The target is a bacterial protein of the RidA family. The binder, a nanobody, sits on a mostly helical site bordered by loops, where charged side chains lie among hydrophobic ones.

Target sequence: MNPSLTPIVLSNTSKKSTFSPAVRVGDLLFISGMTAVNDEHQIVGEDIVEQARFIYQKMDKVLRAAGLGFDSVIETHEYVTTLKDYDKTAEVRREVFNNGPYPAATGVQVAGLVRPGALIEISAIAYAGAEKGLAIAG

Starting nanobody: EVQLVESGGGVVQPGRSLRLSCAASGFDFLIYIMHWVRQAPGKGLEWIGNIRLFGRTDYNPSLKSLVTISRDDSTNTLYLQMNSLRAEDTAIYYCARFSSVAGILDYWGKGTLVTVSS

Backbone model:
Amino acid sequence: MNPSLTPIVLSNTSKKSTFSPAVRVGDLLFISGMTAVNDEHQIVGEDIVEQARFIYQKMDKVLRAAGLGFDSVIETHEYVTTLKDYDKTAEVRREVFNNGPYPAATGVQVAGLVRPGALIEISAIAYAGAEKGLAIAG
Amino acid sequence: EVQLVESGGGVVQPGRSLRLSCAASGFDFLIYIMHWVRQAPGKGLEWIGNIRLFGRTDYNPSLKSLVTISRDDSTNTLYLQMNSLRAEDTAIYYCARFSSVAGILDYWGKGTLVTVSS
């Protein structure tokens, strides 16, 4: 029995795009890397902390469209162009993940991001079973 | 340009409730932690509380039972609900935006005066 791929579609998704905001496979949701770009194709946030907040606001919409929340996120990957103030993004994670438990995480500095003006890009994996597992363990 | 404009102040009788508003413009309101702060006549600034991502709030413990902070991201408006007002709640009420990088309240409104008087 093979699970099918179910793309998550947002109301503003361009038909010209070559990737989905996220893809659902069974209980797993693979969330595309996001930068702090709004619907007008402008970067939101003057620093890395502000950009991270906007990214998680966008990710919330994707998670809700899949019927999930941040307590289902099991892994994040953060790609940054600068380490300046990157340590201060930890406060955003405390807000987003409600002071824990936290997903697995990778953060790395890269030579550049595709979106001009982006300081940080974040992708994630969510698992629908994580919510049930956390409740059972408690 | 960043602008924060408080409104809803005025003269109110003790024991009544009052809701203050703060209209935000010139920045992406949704991504900022927002604060309410007040200053009574002849006193220093007193922190009331904040509202963070996903509607989470913290309050000054001395005011926690008397106030509620909320936000409406569709109208870029911050609210302060105050209940059971007392004469000591007479103050200028400010909304302010928090800069996580600088660790300070970087933009403030001009304030709205609340006078609690019989």
């Amino acid at each position: 029995m093979n699970p099918s791929l179910t793309p998550i579609v947002l109301s503003n998704t361009s038909k010209k795009s070559t990737f989905s905001p996220a893809v659902r496979v069974g209980d797993l949701l693979f969330i595309s890397g996001m930068t702090a770009v709004n619907d007008e194709h402008q970067i939101v946030g003057e620093d890395i902390v502000e950009q991270a907040r906007f990214i998680y606001q966008k990710m919330d919409k994707v998670l809700r469209a899949a019927g999930l929340g941040f307590d289902s996120v099991i892994e994040t990957h953060e790609y940054v162009t600068t380490l300046k103030d990157y340590d201060k993004t930890a406060e955003v994670r405390r807000e987003v993940f409600n002071n824990g438990p936290y997903p697995a995480a990778t953060g790395v500095q890269v030579a550049g991001l595709v979106r001009p003006g982006a300081l940080i890009e974040i992708s994630a994996i969510a698992y629908a079973g994580a919510e049930k597992g956390l409740a059972i363990a408690g | 340009e960043v602008q924060l404009v408080e409104s809803g102040g005025g003269v109110v009788q003790p024991g009544r409730s009052l809701r203050l508003s703060c209209a935000a413009s010139g920045f992406d309101f949704l991504i900022y932690i927002m604060h309410w702060v007040r200053q009574a006549p002849g006193k220093g600034l007193e922190w009331i509380g904040n509202i963070r991502l996903f509607g989470r709030t913290d309050y000054n413990p001395s005011l926690k039972s008397l106030v509620t902070i909320s936000r409406d991201d569709s109208t870029n408006t911050l609210y302060l609900q105050m209940n059971s007002l007392r004469a000591e709640d007479t103050a200028i009420y400010y909304c302010a935006r928090f800069s996580s990088v600088a660790g300070i309240l970087d933009y403030w409104g001009k304030g709205t005066l609340v006078t609690v008087s019989s």

None of these nanobodies has been made or assayed; all structures and outcomes are computed. Numbering is sequential along each chain and follows no antibody scheme. Each mutant is built from and compared with the template, the best design so far.

## Mutant 1: I31V

Binder I31, in CDR1, rests against target V44, E50 and F54. What happens when I31V removes a carbon?

Result: A predicted loss. The mutant has no reliable pose, so contacts cannot explain the outcome.

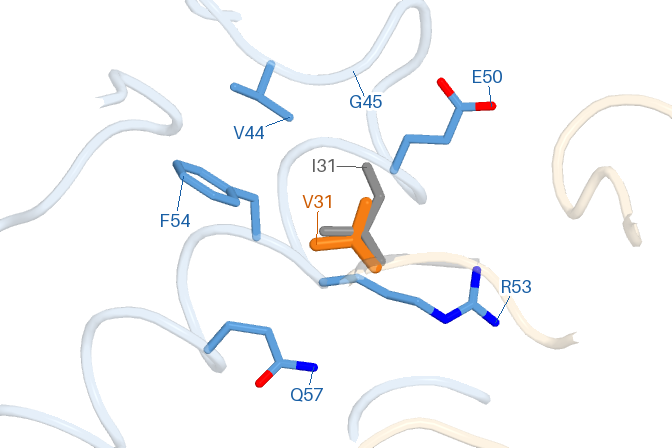
I31V overlaid on the template's pose, with the old side chain gray, the new one orange, and target residues including V44, E50 and F54 blue. These views use one predicted model apiece and draw its polar contacts as dashes; the text goes by what most predictions agree on, which may be fewer bonds.

## Mutant 2: S100Y

In CDR3, binder S100 touches target V49 and hydrogen-bonds to target R53. How does S100Y fare?

Result: It ranks lower, and its placement is uncertain. Tyrosine keeps a hydroxyl, but on a ring that may be too bulky here.

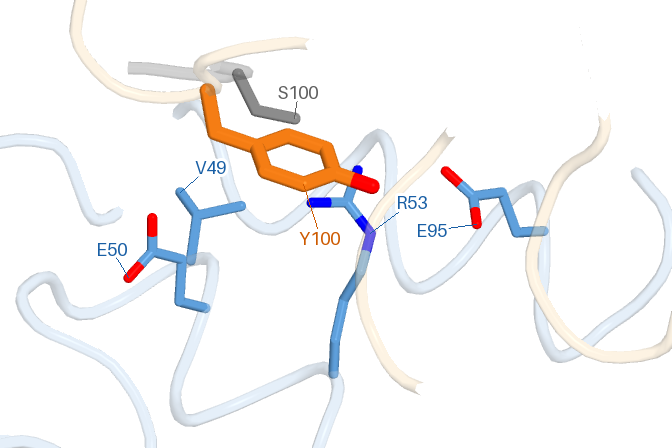
S100Y overlaid on the template's pose, near target V49 and R53.

## Mutant 3: L30S

Binder L30, in CDR1, lies against target Q57 and forms a backbone hydrogen bond with it. What does L30S do?

Result: A predicted gain, and L30S enters the template. Serine gives up the packing but keeps the bond. A small polar residue may suit a partly exposed position better than leucine.

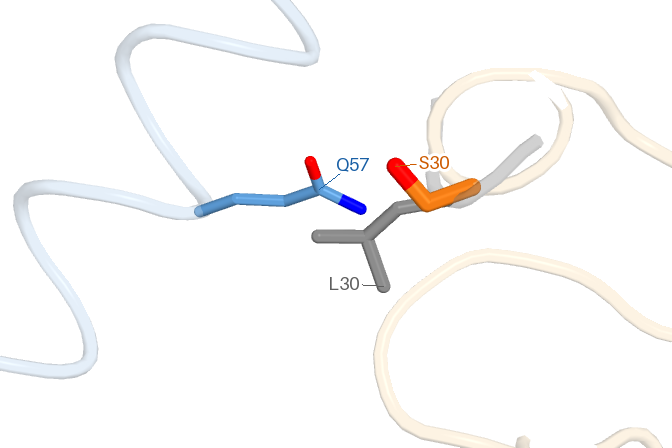
L30S beside target Q57.

## Mutant 4: S100G

Binder S100 meets target V49 and bonds to target R53. What follows when S100G removes its side chain?

Result: The edit is predicted to diminish binding. Glycine only grazes target V49, R53, K88 and E91, and the missing hydrogen bond and packing probably account for the cost.

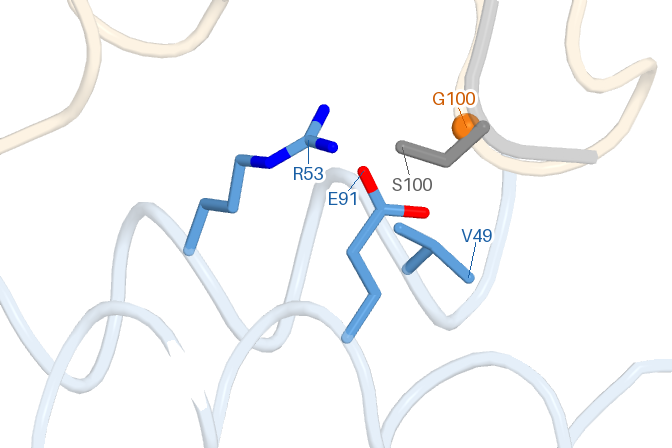
S100G with target V49, R53 and E91.

## Mutant 5: R52K

Binder R52, in CDR2, leans on target E95. How does R52K, which keeps the positive charge, compare?

Result: It ranks higher and becomes the template. Lysine still contacts target E95, while binder R56 recovers a hydrogen bond to target N98 seen in the starting design. The slimmer lysine may let its neighbor settle differently.

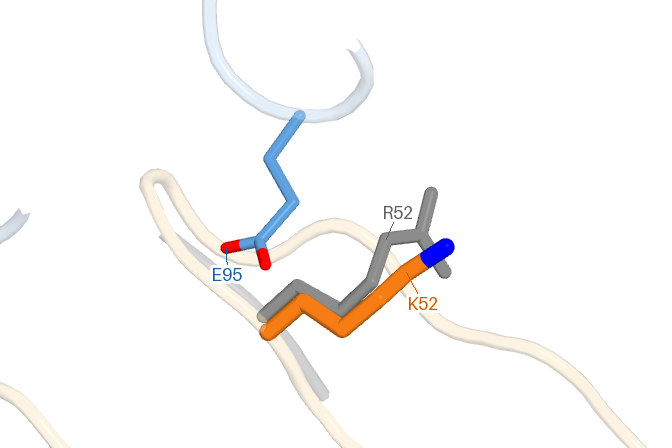
R52K beside target E95.

## Mutant 6: F54Y

Binder F54, in CDR2, nestles among target Q57, D60, F70 and V96. What is the effect of the hydroxyl added by F54Y?

Result: A large predicted loss, with no dependable pose. This partly hydrophobic patch may offer the hydroxyl neither room nor a well-placed partner.

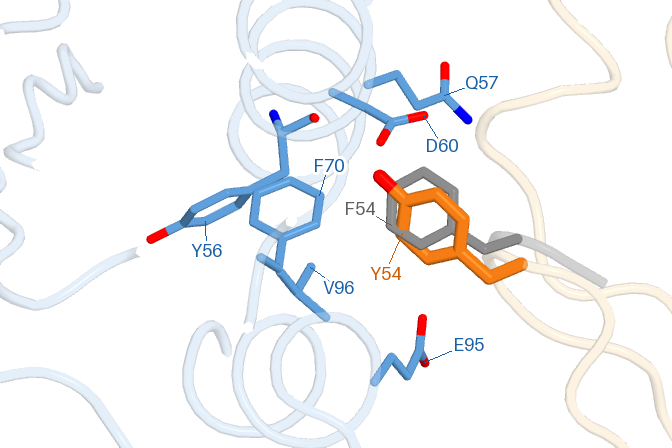
F54Y among target Q57, D60, F70 and V96.

## Mutant 7: L53G

Binder L53, in CDR2, contacts target R53, Q57 and E95, and its backbone hydrogen-bonds to that glutamate. Where does L53G rank?

Result: Far lower, and the nanobody cannot be placed with confidence. Glycine removes the packing surface and probably loosens the loop that presents the backbone bond.

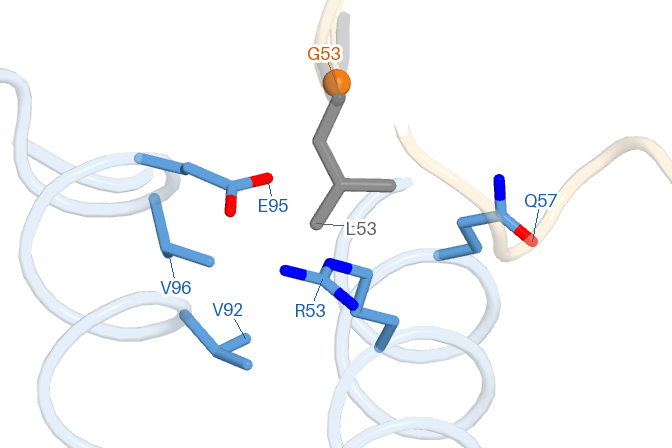
L53G overlaid on the template's pose, near target R53, Q57 and E95.

## Mutant 8: S30N

Binder S30 holds target Q57 through a backbone hydrogen bond. What comes of introducing an amide with S30N?

Result: The ranking is about level, and the template keeps serine. Asparagine retains the backbone bond and adds a side-chain bond to target Q57. An exposed hydrogen bond may merely replace one made with water.

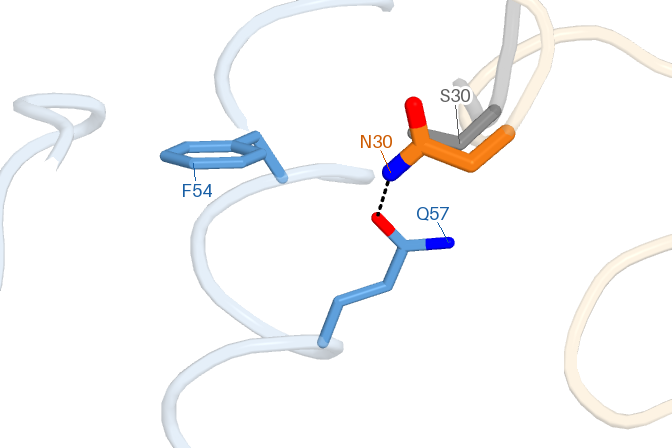
S30N with target F54 and Q57.

## Mutant 9: F54M

The ring of binder F54 touches target Q57, D60, F70 and V96. How does a flexible hydrophobic side chain perform in F54M?

Result: It ranks far worse. Methionine reaches target D60 and F70 but loses Q57 and V96, suggesting that the ring's shape matters along with its hydrophobicity.

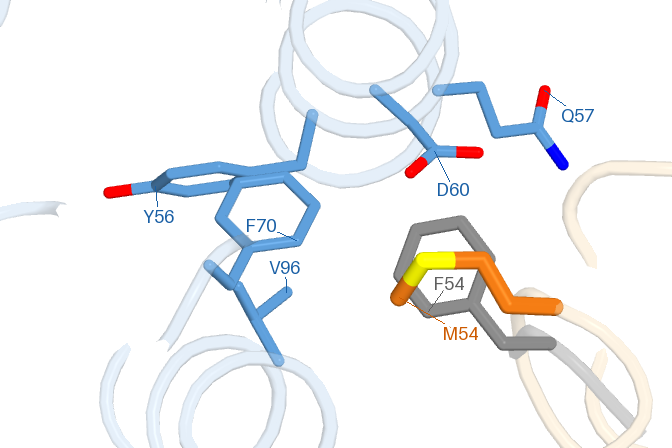
F54M among target Q57, D60, F70 and V96.

## Mutant 10: R56Y

Binder R56, in CDR2, hydrogen-bonds to the backbone of target E95, and both touches and bonds to target N98. What does R56Y bring?

Result: A large predicted loss. Tyrosine merely brushes those residues, and the hydrogen bonds disappear. Its rigid ring probably cannot reproduce the reach and donor groups of arginine.

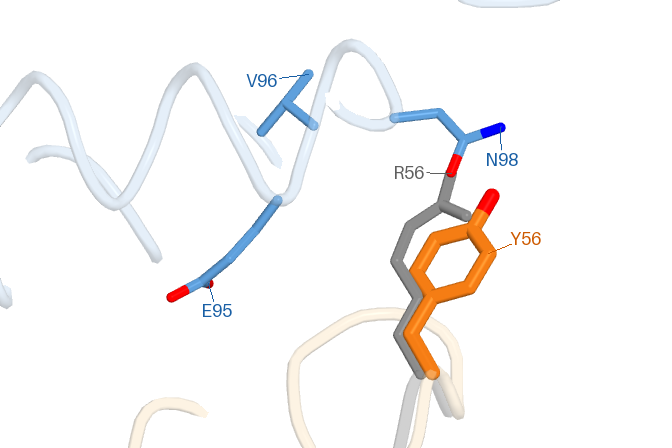
R56Y with target E95, V96 and N98.

## Mutant 11: S30G

Binder S30 bonds to target Q57 through its backbone. What if S30G strips away the side chain?

Result: Predicted binding is essentially unchanged, so serine stays. Glycine makes the same bond, which suggests that the backbone does the useful work here.

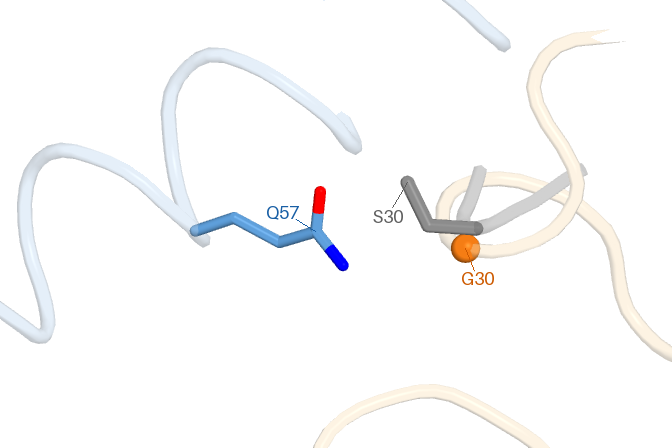
S30G beside target Q57.

## Mutant 12: F54P

Binder F54 spans target Q57, D60, F70 and V96. How does a different kind of ring fare in F54P?

Result: The mutant ranks far lower and lacks a trustworthy pose. Proline is probably too short to cover the patch, and its constrained backbone may distort CDR2.

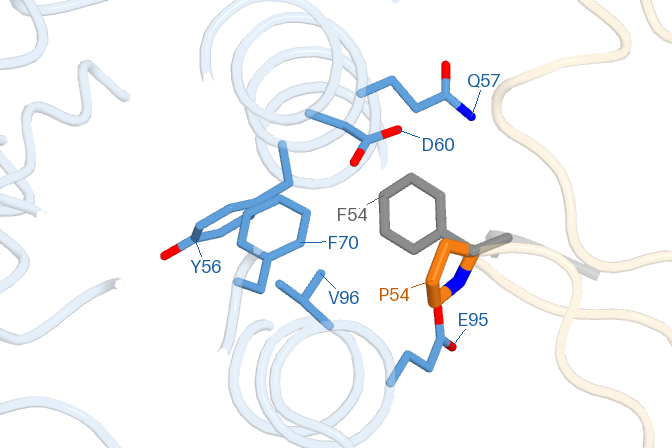
F54P among target Q57, D60, F70 and V96.

## Mutant 13: I31H

In the current template, binder I31 sits against target V44, E50, R53 and F54. What does I31H do there?

Result: It is predicted to diminish binding sharply, and no convincing pose emerges. A flat, polar ring may fit poorly in a space that accommodates a branched aliphatic side chain.

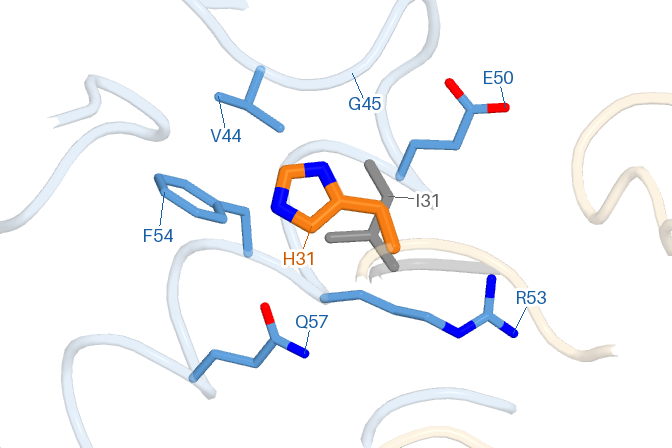
I31H overlaid on the template's pose, near target V44, E50, R53 and F54.

## Mutant 14: L53H

Binder L53 lies along target R53, Q57 and E95, with a backbone bond to the last. How does L53H compare?

Result: It ranks far worse, with its position on the target unresolved. Although those target residues are polar, leucine probably uses their hydrocarbon stems, which histidine would match less well.

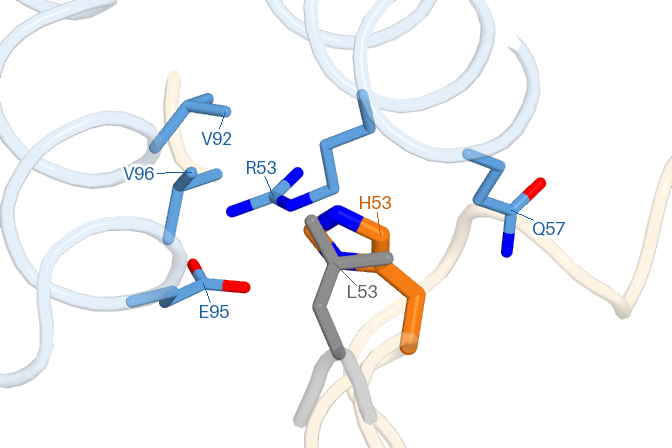
L53H overlaid on the template's pose, near target R53, Q57 and E95.

## Mutant 15: F54D

Binder F54 is flanked by target Q57, D60, F70 and V96. What happens when F54D puts a charge there?

Result: A large predicted loss, without a reliable pose. Aspartate gives up the aromatic surface and would probably be repelled by target D60.

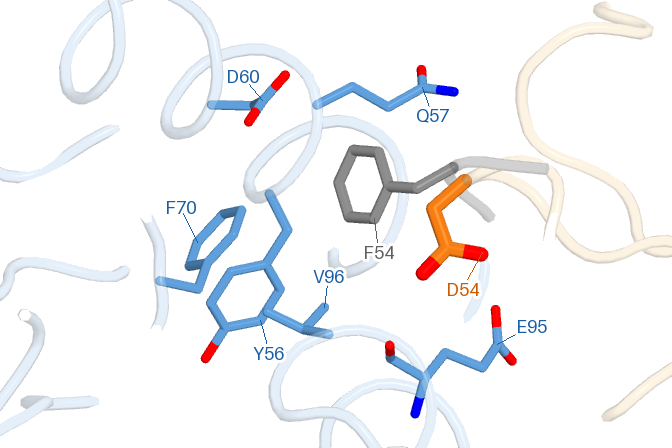
F54D overlaid on the template's pose, near target D60, F70 and V96.

## Mutant 16: I31V

Binder I31 contacts target V44, E50, R53 and F54. How does I31V fare now that the template carries L30S+R52K?

Result: This time it is predicted to boost binding, and it is carried forward. Valine keeps those contacts and gains a backbone hydrogen bond to target R53, while binder D28 gains a bond to the backbone of target G45. The shorter side chain may let CDR1 sit closer. Since the same edit ranks lower in mutant 1, the benefit appears to depend on L30S, R52K or both.

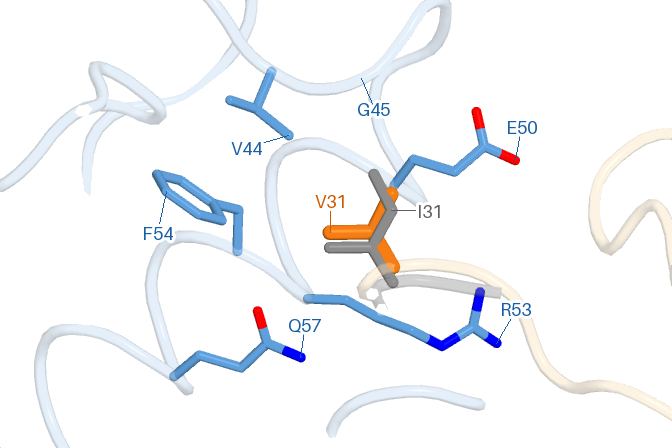
I31V with target V44, G45, E50, R53 and F54.

## Mutant 17: G103E

Binder G103, in CDR3, makes no consistent contact with the target. What is the effect of G103E?

Result: The mutant ranks better and becomes the template. Glutamate only skims target K88. Attraction between opposite charges is plausible, but so faint a contact does not establish the reason.

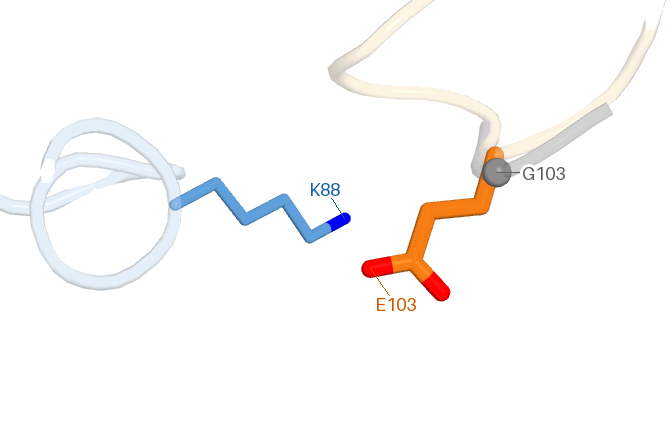
G103E beside target K88.

## Mutant 18: V31R

Binder V31 fits against target V44, E50, R53 and F54, with a backbone bond to that arginine. Where does V31R rank?

Result: Far lower, with no settled pose. Although the target has acidic residues nearby, arginine is probably too long for this space and may be repelled by target R53.

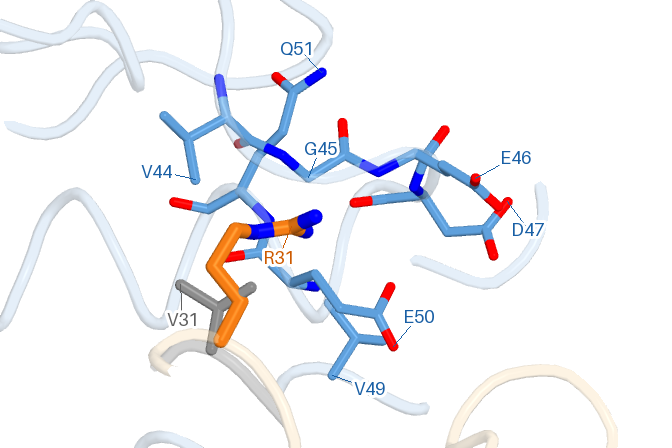
V31R overlaid on the template's pose, near target V44, E46, D47 and E50.

## What the predictions favor

The best design carries L30S+I31V+R52K+G103E. It ranks far higher than the starting nanobody, and its interface is predicted with confidence.

Final nanobody: EVQLVESGGGVVQPGRSLRLSCAASGFDFSVYIMHWVRQAPGKGLEWIGNIKLFGRTDYNPSLKSLVTISRDDSTNTLYLQMNSLRAEDTAIYYCARFSSVAEILDYWGKGTLVTVSS

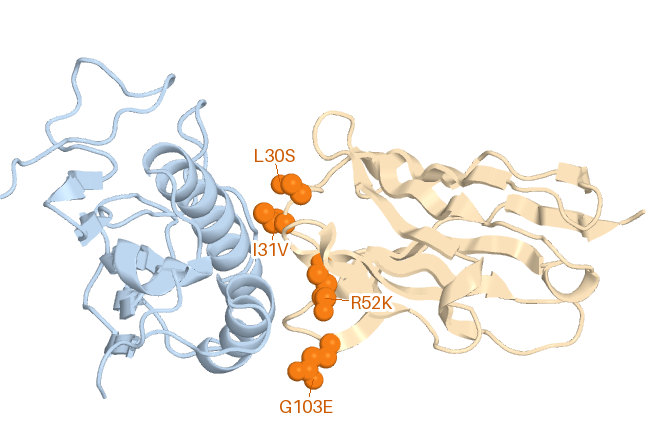
The final complex, with the target pale blue, the binder pale orange and the side chains that differ from the start as orange spheres.

The predictions favor an interface anchored by the binder's CDR2: leucine at 53 along target R53, Q57 and E95, phenylalanine at 54 against target F70 and V96, and arginine at 56 bonding to the backbone of target E95. Every replacement tried at these positions brings a large predicted loss, even tyrosine or methionine for phenylalanine. At binder position 52, lysine ranks above arginine.

In the binder's CDR1, position 31 favors a compact, branched hydrophobic residue, with valine preferred once S30 and K52 are present. Position 30 appears to work through its backbone, and serine, asparagine and glycine serve about equally. In CDR3, the predictions favor serine at 100, bonding to target R53, and glutamate at 103, near target K88.

The choices to avoid in the binder are histidine or arginine at 31, leucine at 30, tyrosine or glycine at 100, and edits that disturb the packing and hydrogen bonds of L53, F54 and R56.